# A nanobody against a mycobacterial MafI family immunity protein

The binder covered a largely helical surface of a MafI family immunity protein from an unclassified Mycobacterium. This surface combined exposed nonpolar side chains with an arginine and several glutamates, and was bordered by loops.

Target: MSLLERLAEMLRLFEGRVPERDIAIAREFLDVGEYGVALEQLTYALTEYEAVPLRTSERAELLDLAHTMGIERSVEQIGDCPPYSDEQ

Starting nanobody (VHH): QVQLQESGGGLVQAGGSLRLSCAASGSTSNVQYMDWDRQAPGKQRELVATIDKGGGTSYADSVKGRFTISRDNAKNTVYLQMNSLKPEDTAVYYCNAIEIRRGVGTINYWGQGTQVTVSS

This is the structural model for those sequences.
């Protein structure tokens, strides 16, 4: 899958789990080809309020995206999210 | 470049109403979202309501049907109408303006907050 398709799928998966405003902002950056900024907005939203629990597959995909794009702050924010209760 | 001033907080009995105002000044043309957040003592800050530049709104589940966010573009002011107030709504309410900047992301501007106290 392309970087665009991978990021779009992540935004879809987090609908309803972060504020709608934050999804909309990330999608706008995605639509104009600012993929790193889109990821940064999503991972910021994960910890803006109560940290969002992540499934193992979600954490792995977000970390791979962050490493691929070299965004250390997103790696840290992903690390601040607890595991999803049903997977641990 | 954006300054926010909240007003309208106070003490009210349960079941009562208050209307909060957030007056924005400065360079507001790139502000795409305005929020009301709240924070009760010892609790995490939570998002209460959002209004976008086109007038689209969203609300936390705990306030849906009781609170209404609106804006007056001529006055650069955002309102939060709070009806059927409960003691659980007691908090400092903050206005937040969100500027979107290409190549950067978002820039957040915060007011100083206004206290809302709901007595039973």
């Amino acid at each position: 899958m392309s970087l665009l398709e991978r990021l779009a799928e992540m935004l879809r998966l987090f609908e309803g789990r972060v504020p709608e405003r934050d999804i909309a902002i990330a999608r706008e950056f995605l639509d104009v080809g600012e993929y790193g900024v889109a990821l940064e907005q999503l991972t910021y939203a994960l910890t803006e309020y109560e940290a969002v629990p992540l499934r193992t597959s979600e954490r792995a995909e977000l970390l791979d995206l962050a490493h691929t794009m070299g965004i250390e702050r997103s790696v840290e924010q992903i690390g601040d999210c607890p595991p999803y209760s049903d997977e641990q | 470049q954006v300054q926010l001033q909240e007003s309208g907080g106070g003490l009210v009995q349960a079941g009562g109403s208050l209307r909060l105002s957030c007056a924005a000044s400065g360079s507001t043309s790139n502000v795409q979202y305005m929020d009301w957040d709240r924070q009760a003592p010892g609790k995490q800050r939570e998002l209460v309501a959002t209004i976008d530049k086109g007038g689209g709104t969203s609300y936390a589940d705990s306030v849906k049907g009781r609170f209404t966010i609106s804006r007056d573009n001529a006055k650069n002011t955002v309102y939060l109408q709070m009806n059927s107030l409960k003691p659980e709504d007691t908090a400092v309410y903050y206005c937040n303006a969100i500027e979107i900047r290409r190549g950067v992301g978002t820039i957040n501007y915060w007011g100083q907050g206004t206290q809302v106290t709901v007595s039973s």

All structures and outcomes here were computed, and remain predictions unverified by experiment. Numbering is sequential along each chain and follows no antibody scheme.

Initially, binder Y33, D35, T50 and I98 surrounded target R21, and the framework met target P19 and Y49. CDR3 lay across target I25 and F29 and reached E34. Each design was made from, and compared with, the working design, meaning the best so far.

## CDR1 and CDR3 along the target helices

The binder with Y33R and G103S was predicted to underperform the starting design by far. No reliable pose emerged. In CDR1, Y33 had packed against target R21 and I25, while in CDR3 the G103 backbone had hydrogen-bonded to target E34. An arginine beside target R21 could be repelled, although the two mutations were not separated.

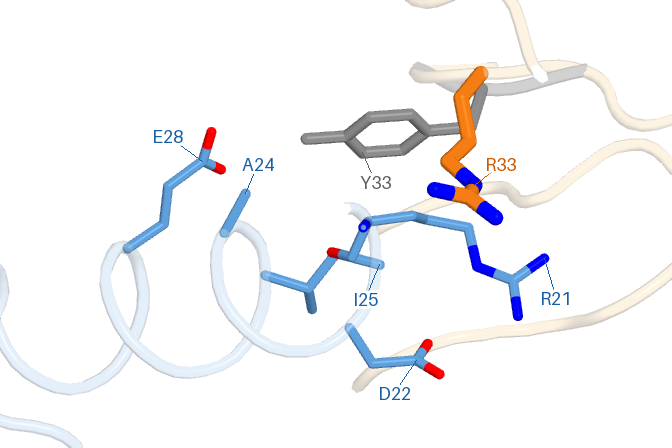
Y33R laid onto the earlier pose near target R21 and I25, with the old side chain gray, the new one orange and target residues blue. Here and below, any dashes link polar atoms that lie close in one sampled model; the discussion ignores those that don't recur across predictions.

Y33Q, R102H and G103R were together predicted to be strongly affinity-reducing. The complex again could not be modelled confidently. Binder R102 had only grazed the target, so losing the Y33 ring, or a glycine that may have shaped the CDR3 turn, seemed the likelier cause.

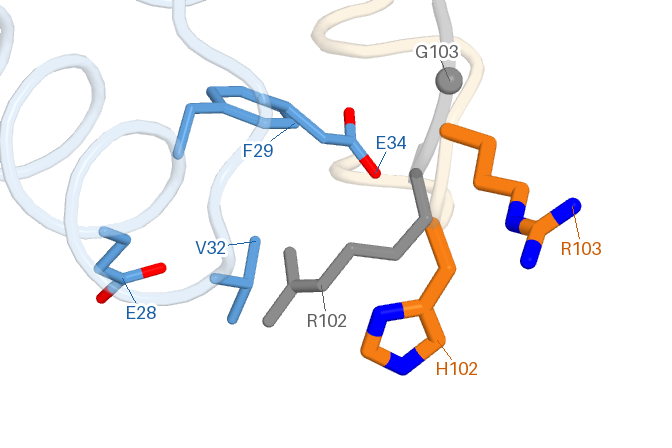
R102H and G103R overlaid on the earlier pose near target V32 and E34.

Modelling R102F with G105S suggested poorer binding. F102 packed against target E28 and F29, and S105, like the glycine, skimmed target F29 and V37. However, binder G103 lost its hydrogen bond to target E34 and binder T106 left target I25, suggesting that the aromatic contact came at the cost of displacing the loop.

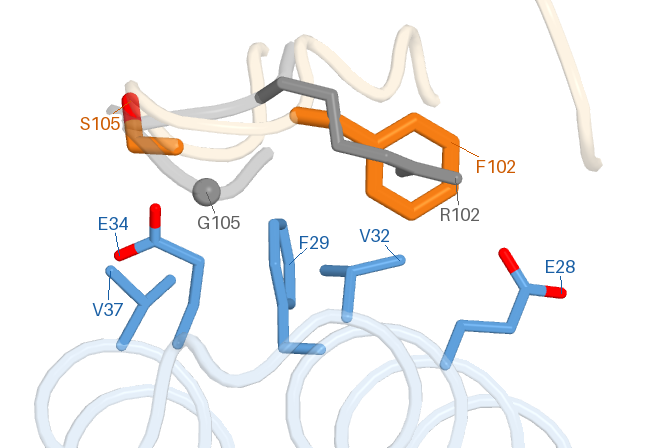
R102F and G105S near target E28, F29 and V37.

With N96E and G105L, the nanobody ended up a weaker predicted binder. At CDR3 position 96, previously without a stable contact, glutamate formed a salt bridge with target R21 but lay near the like-charged target E48. L105 found no lasting partner. Binder V104 gained packing on target E34, while the G103 and T106 contacts again disappeared.

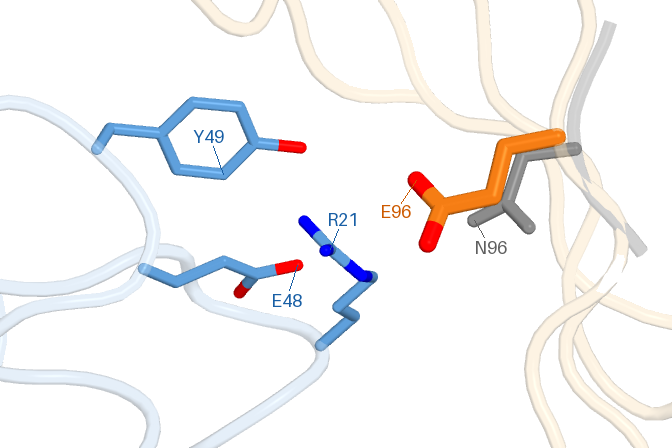
N96E near target R21, E48 and Y49.

Relative to the starting design, Q32R with T106A was predicted to favor complex formation. In CDR1, Q32 had made no persistent contact, whereas R32 formed a salt bridge with target E28. A106 preserved the threonine's packing on target I25. The new charge pair was a plausible contributor, though neither mutation was tested alone. Both were carried forward, and in this new working design binder R102 packed on target V32 and formed a salt bridge with E34.

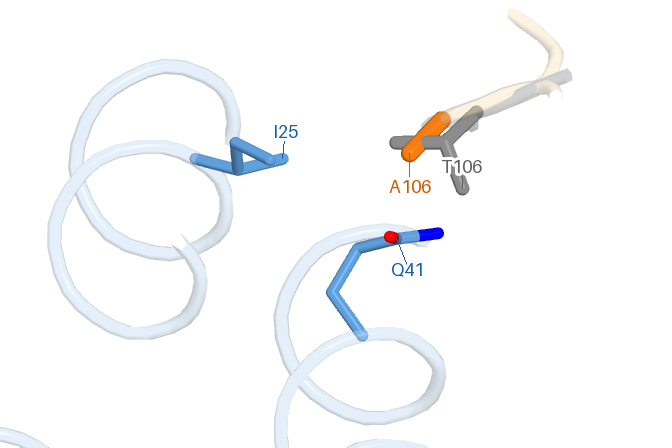
T106A near target I25 and Q41.

The binder with R102Y and G105Y was predicted to fall far short of the working design. Y105 packed against target V37 and E40 and hydrogen-bonded to the latter, but Y102 kept none of the arginine's contacts. The bond from binder G103 to target E34 and the packing of A106 also vanished. The new contacts apparently did not compensate for releasing E34.

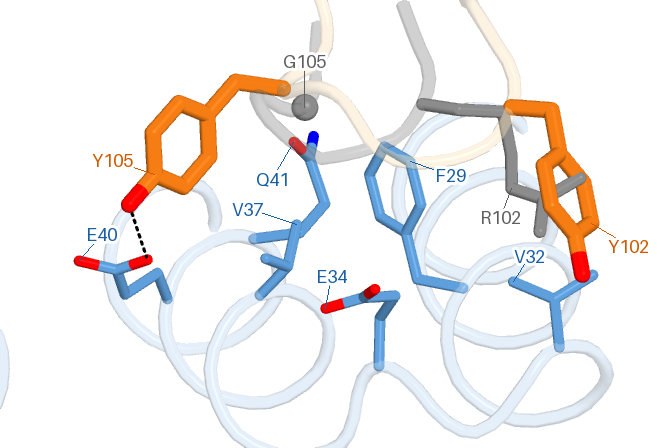
R102Y and G105Y near target E34, V37 and E40.

## The residues around target R21 and the adjoining CDR3 loop

Y33V with T50S was predicted to reduce affinity sharply. The model gave no dependable placement. T50, in CDR2, had by then only brushed target R21, so suspicion fell mainly on valine, which offers much less surface than a ring for covering target R21 and I25.

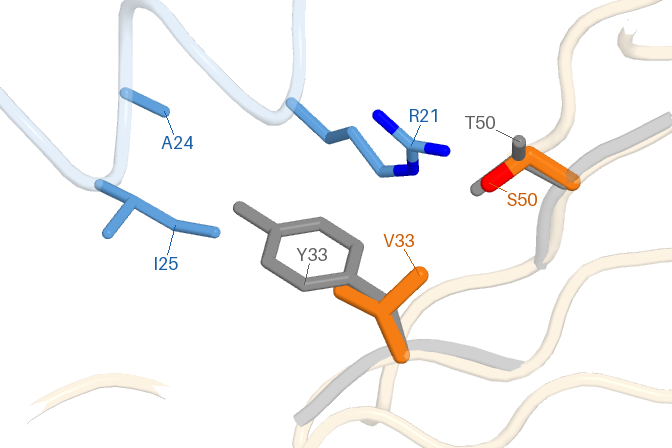
Y33V and T50S overlaid on the earlier pose near target R21 and I25.

Calculations on I98Y, R101F and A106Y suggested much poorer binding. Y98 retained the packing on target R21, added I25, and hydrogen-bonded to Y44 and E48. Y106 exchanged target I25 for packing and a hydrogen bond with Q41, while position 101 remained marginal to target F29. Yet binder R102 and G103 both lost their polar links to target E34, perhaps because the added bulk shifted CDR3.

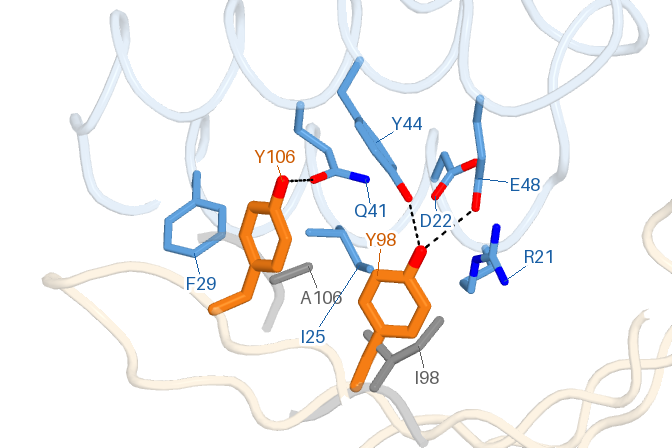
I98Y and A106Y near target R21, Q41, Y44 and E48.

Introducing T50I and R101E gave a far weaker predicted binder. Its position on the target was uncertain. Binder T50 and R101 had made only glancing contact with target R21 and F29, respectively, so the contacts did not explain the result. Reversing a charge near an acidic surface may have contributed.

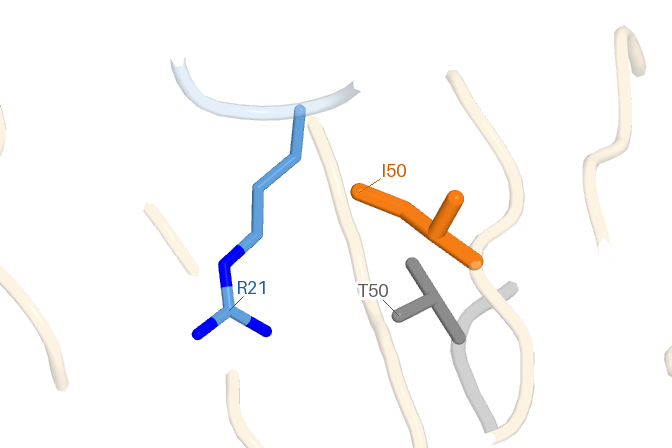
T50I beside target R21.

Compared with the working design, D35F, R102G and G105K were predicted to disfavor the complex strongly. No convincing arrangement was found. The mutations removed the carboxylate that paired binder D35 with target R21 and the arginine that paired with target E34. They also placed a long side chain where glycine had skimmed target F29 and V37. Any of these could have mattered.

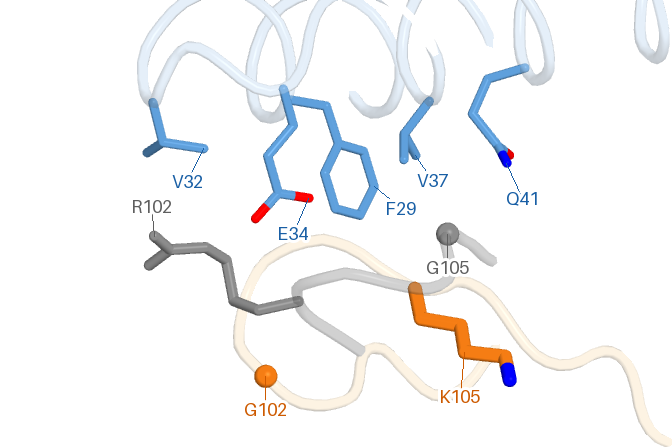
G105K and R102G overlaid on the earlier pose near target F29, E34 and V37.

The nanobody carrying Y33V and I98W was expected to underperform the working design by a wide margin. Its binding mode was unresolved. Both original residues had packed on target R21, and a larger ring at 98 apparently could not replace the one removed from 33.

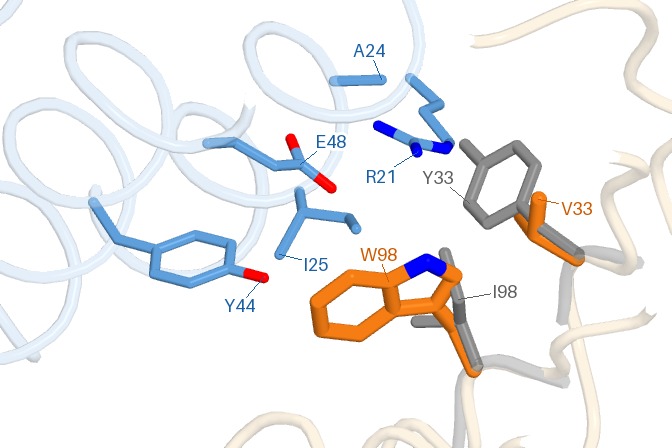
Y33V and I98W overlaid on the earlier pose near target R21, I25 and Y44.

R32L with D35P was classed by the model as strongly affinity-reducing. No trustworthy complex was obtained. Neither replacement could maintain the former salt bridges, from binder R32 to target E28 and from binder D35 to target R21. Proline may also have distorted the strand.

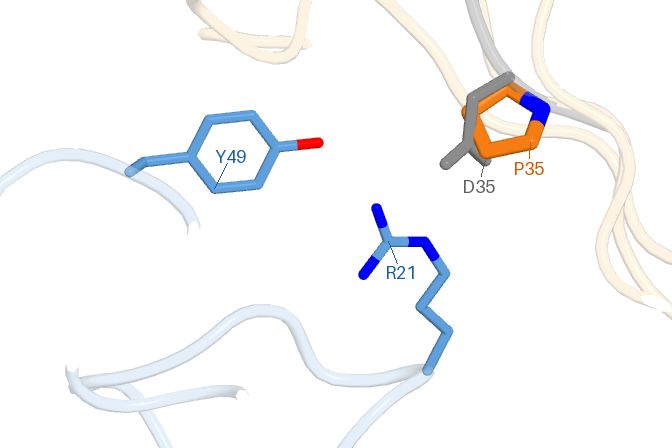
D35P overlaid on the earlier pose near target R21 and Y49.

Modelling D35A, I100V and G105V pointed to much poorer binding. The pose was again indeterminate. Valine shortened binder residue 100, which had packed on target I25 and F29, and added bulk at 105. As in the other D35 replacements, target R21 was deprived of its acidic partner, a plausible common cause.

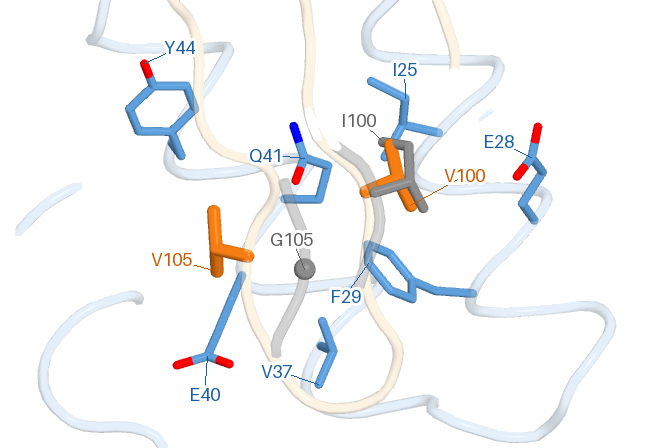
I100V and G105V near target I25, F29 and V37.

## CDR2 and the nonpolar patch beneath CDR3

With S58E, I100L and V104I, the nanobody became a stronger predicted binder. In CDR2, S58 had lacked a steady contact, but E58 packed against target P19 and E20 and hydrogen-bonded to the backbone of E20 and R21. Exposed amides at the start of a helix suit a carboxylate, making this the likeliest source of the gain, although it was not isolated. L100 kept the packing on target I25 and F29, I104 remained peripheral to target V37, and binder A106 lost its packing on I25. All three mutations entered the working design.

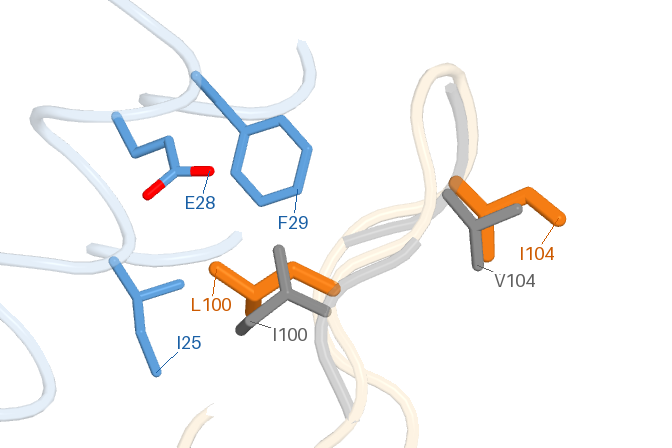
I100L and V104I, shown with target I25, E28 and F29.

Against this working design, R101Y with G105M was predicted to disfavor binding markedly. Both positions still made only faint contact with target F29, and 105 also with V37. The losses lay nearby, where binder L100 stopped packing on target F29 and binder R102 on target V32 and E34. The mutations probably acted through the shape of the loop.

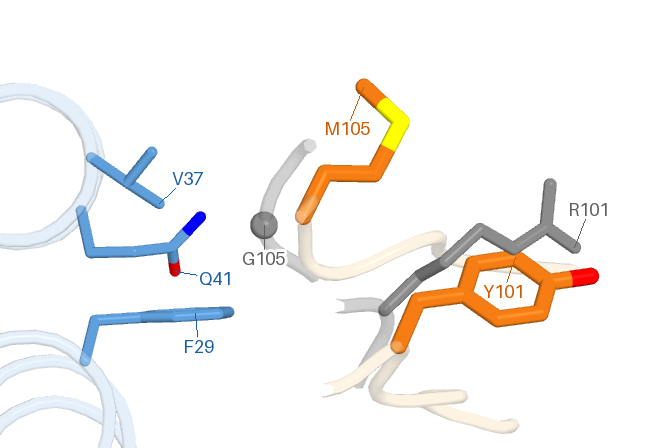
G105M and R101Y near target F29, V37 and Q41.

## CDR1 beside target I25 and E28

The binder with Y33W, T50F and R102Y was predicted to underperform the working design. W33 kept the packing on target R21 and I25 and added A24, while F50 packed on target E20 and R21. Y102 engaged target E28, F29 and V32 but gave up the E34 salt bridge. Packing was also lost between binder D35, R45 and E58 and target R21, Y49 and P19, respectively, suggesting that the larger rings unsettled the fit.

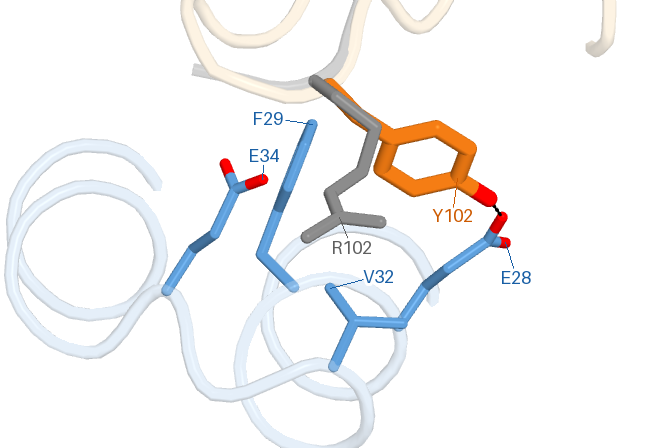
R102Y near target E28, F29, V32 and E34.

R32K with I104V was predicted to be roughly affinity-neutral. Lysine preserved the salt bridge to target E28, V104 only brushed target V37 and Q41, and binder A106 gained a backbone hydrogen bond to Q41. Both exchanges appeared tolerable, but neither was retained.

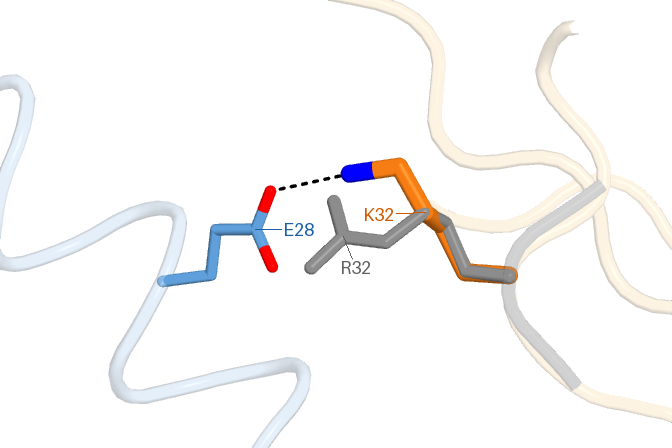
R32K beside target E28.

Modelling R32Y with Y33F suggested essentially unchanged binding. F33 packed on target R21 and I25 as tyrosine had, implying that the hydroxyl was dispensable. Y32 only grazed target E28, against which binder L100 now packed, so the salt bridge was not essential in this setting. The working design was kept.

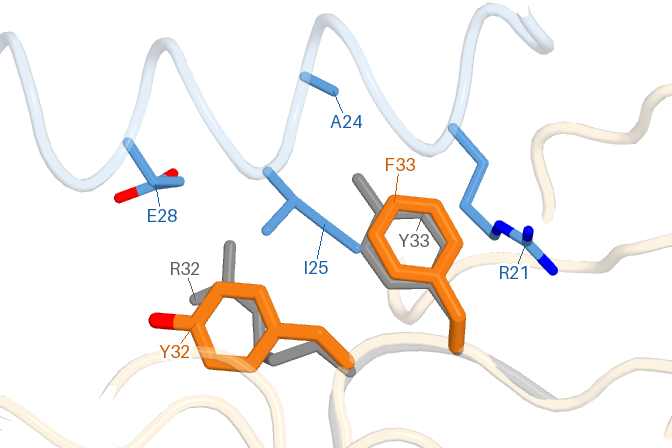
Y33F and R32Y near target R21, I25 and E28.

With R32K, Y33S and G105D, the nanobody ended up a much weaker predicted binder. It could not be placed with confidence. Since K32 had been tolerated earlier, the likelier causes were losing the ring against target R21 and I25, or putting a charge beside the nonpolar target F29 and V37.

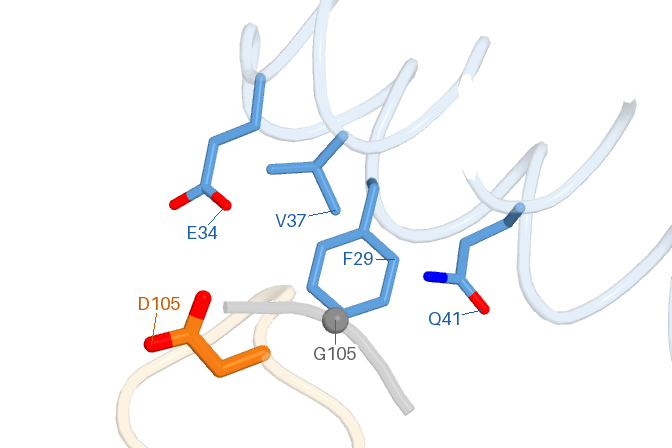
G105D overlaid on the earlier pose near target F29, E34 and V37.

## The interface as a whole

The best design carried Q32R, S58E, I100L, V104I and T106A. It was predicted to bind far better than the starting nanobody, with a confidently modelled interface.

Final nanobody: QVQLQESGGGLVQAGGSLRLSCAASGSTSNVRYMDWDRQAPGKQRELVATIDKGGGTEYADSVKGRFTISRDNAKNTVYLQMNSLKPEDTAVYYCNAIELRRGIGAINYWGQGTQVTVSS

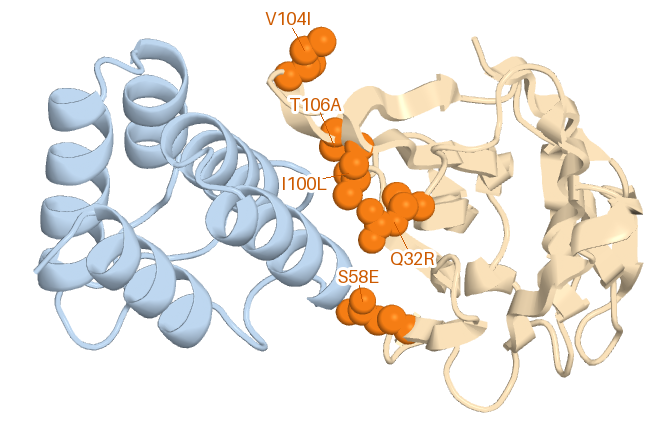
The final complex, with the target pale blue, the binder pale orange and side chains differing from the start as orange spheres.

The predictions favored surrounding target R21 with an aromatic ring at binder position 33 (tyrosine or phenylalanine), aspartate at 35 and isoleucine at 98. They also favored glutamate at 58 against the backbone of target E20 and R21, and leucine or isoleucine at 100 over target I25 and F29. Binder R102 and the G103 backbone held target E34. Position 32 suited arginine or lysine opposite target E28 but tolerated tyrosine. Framework residues D37, R45 and L47 met target Y49 and were never varied.

The changes to avoid, by these predictions, were nonaromatic residues at 33, loss of D35 or R102, and side chains at glycines 103 and 105, although each was tested only alongside other mutations. Added bulk in CDR3 was generally disfavored when it cost the existing contacts with target E34, even where it made new ones.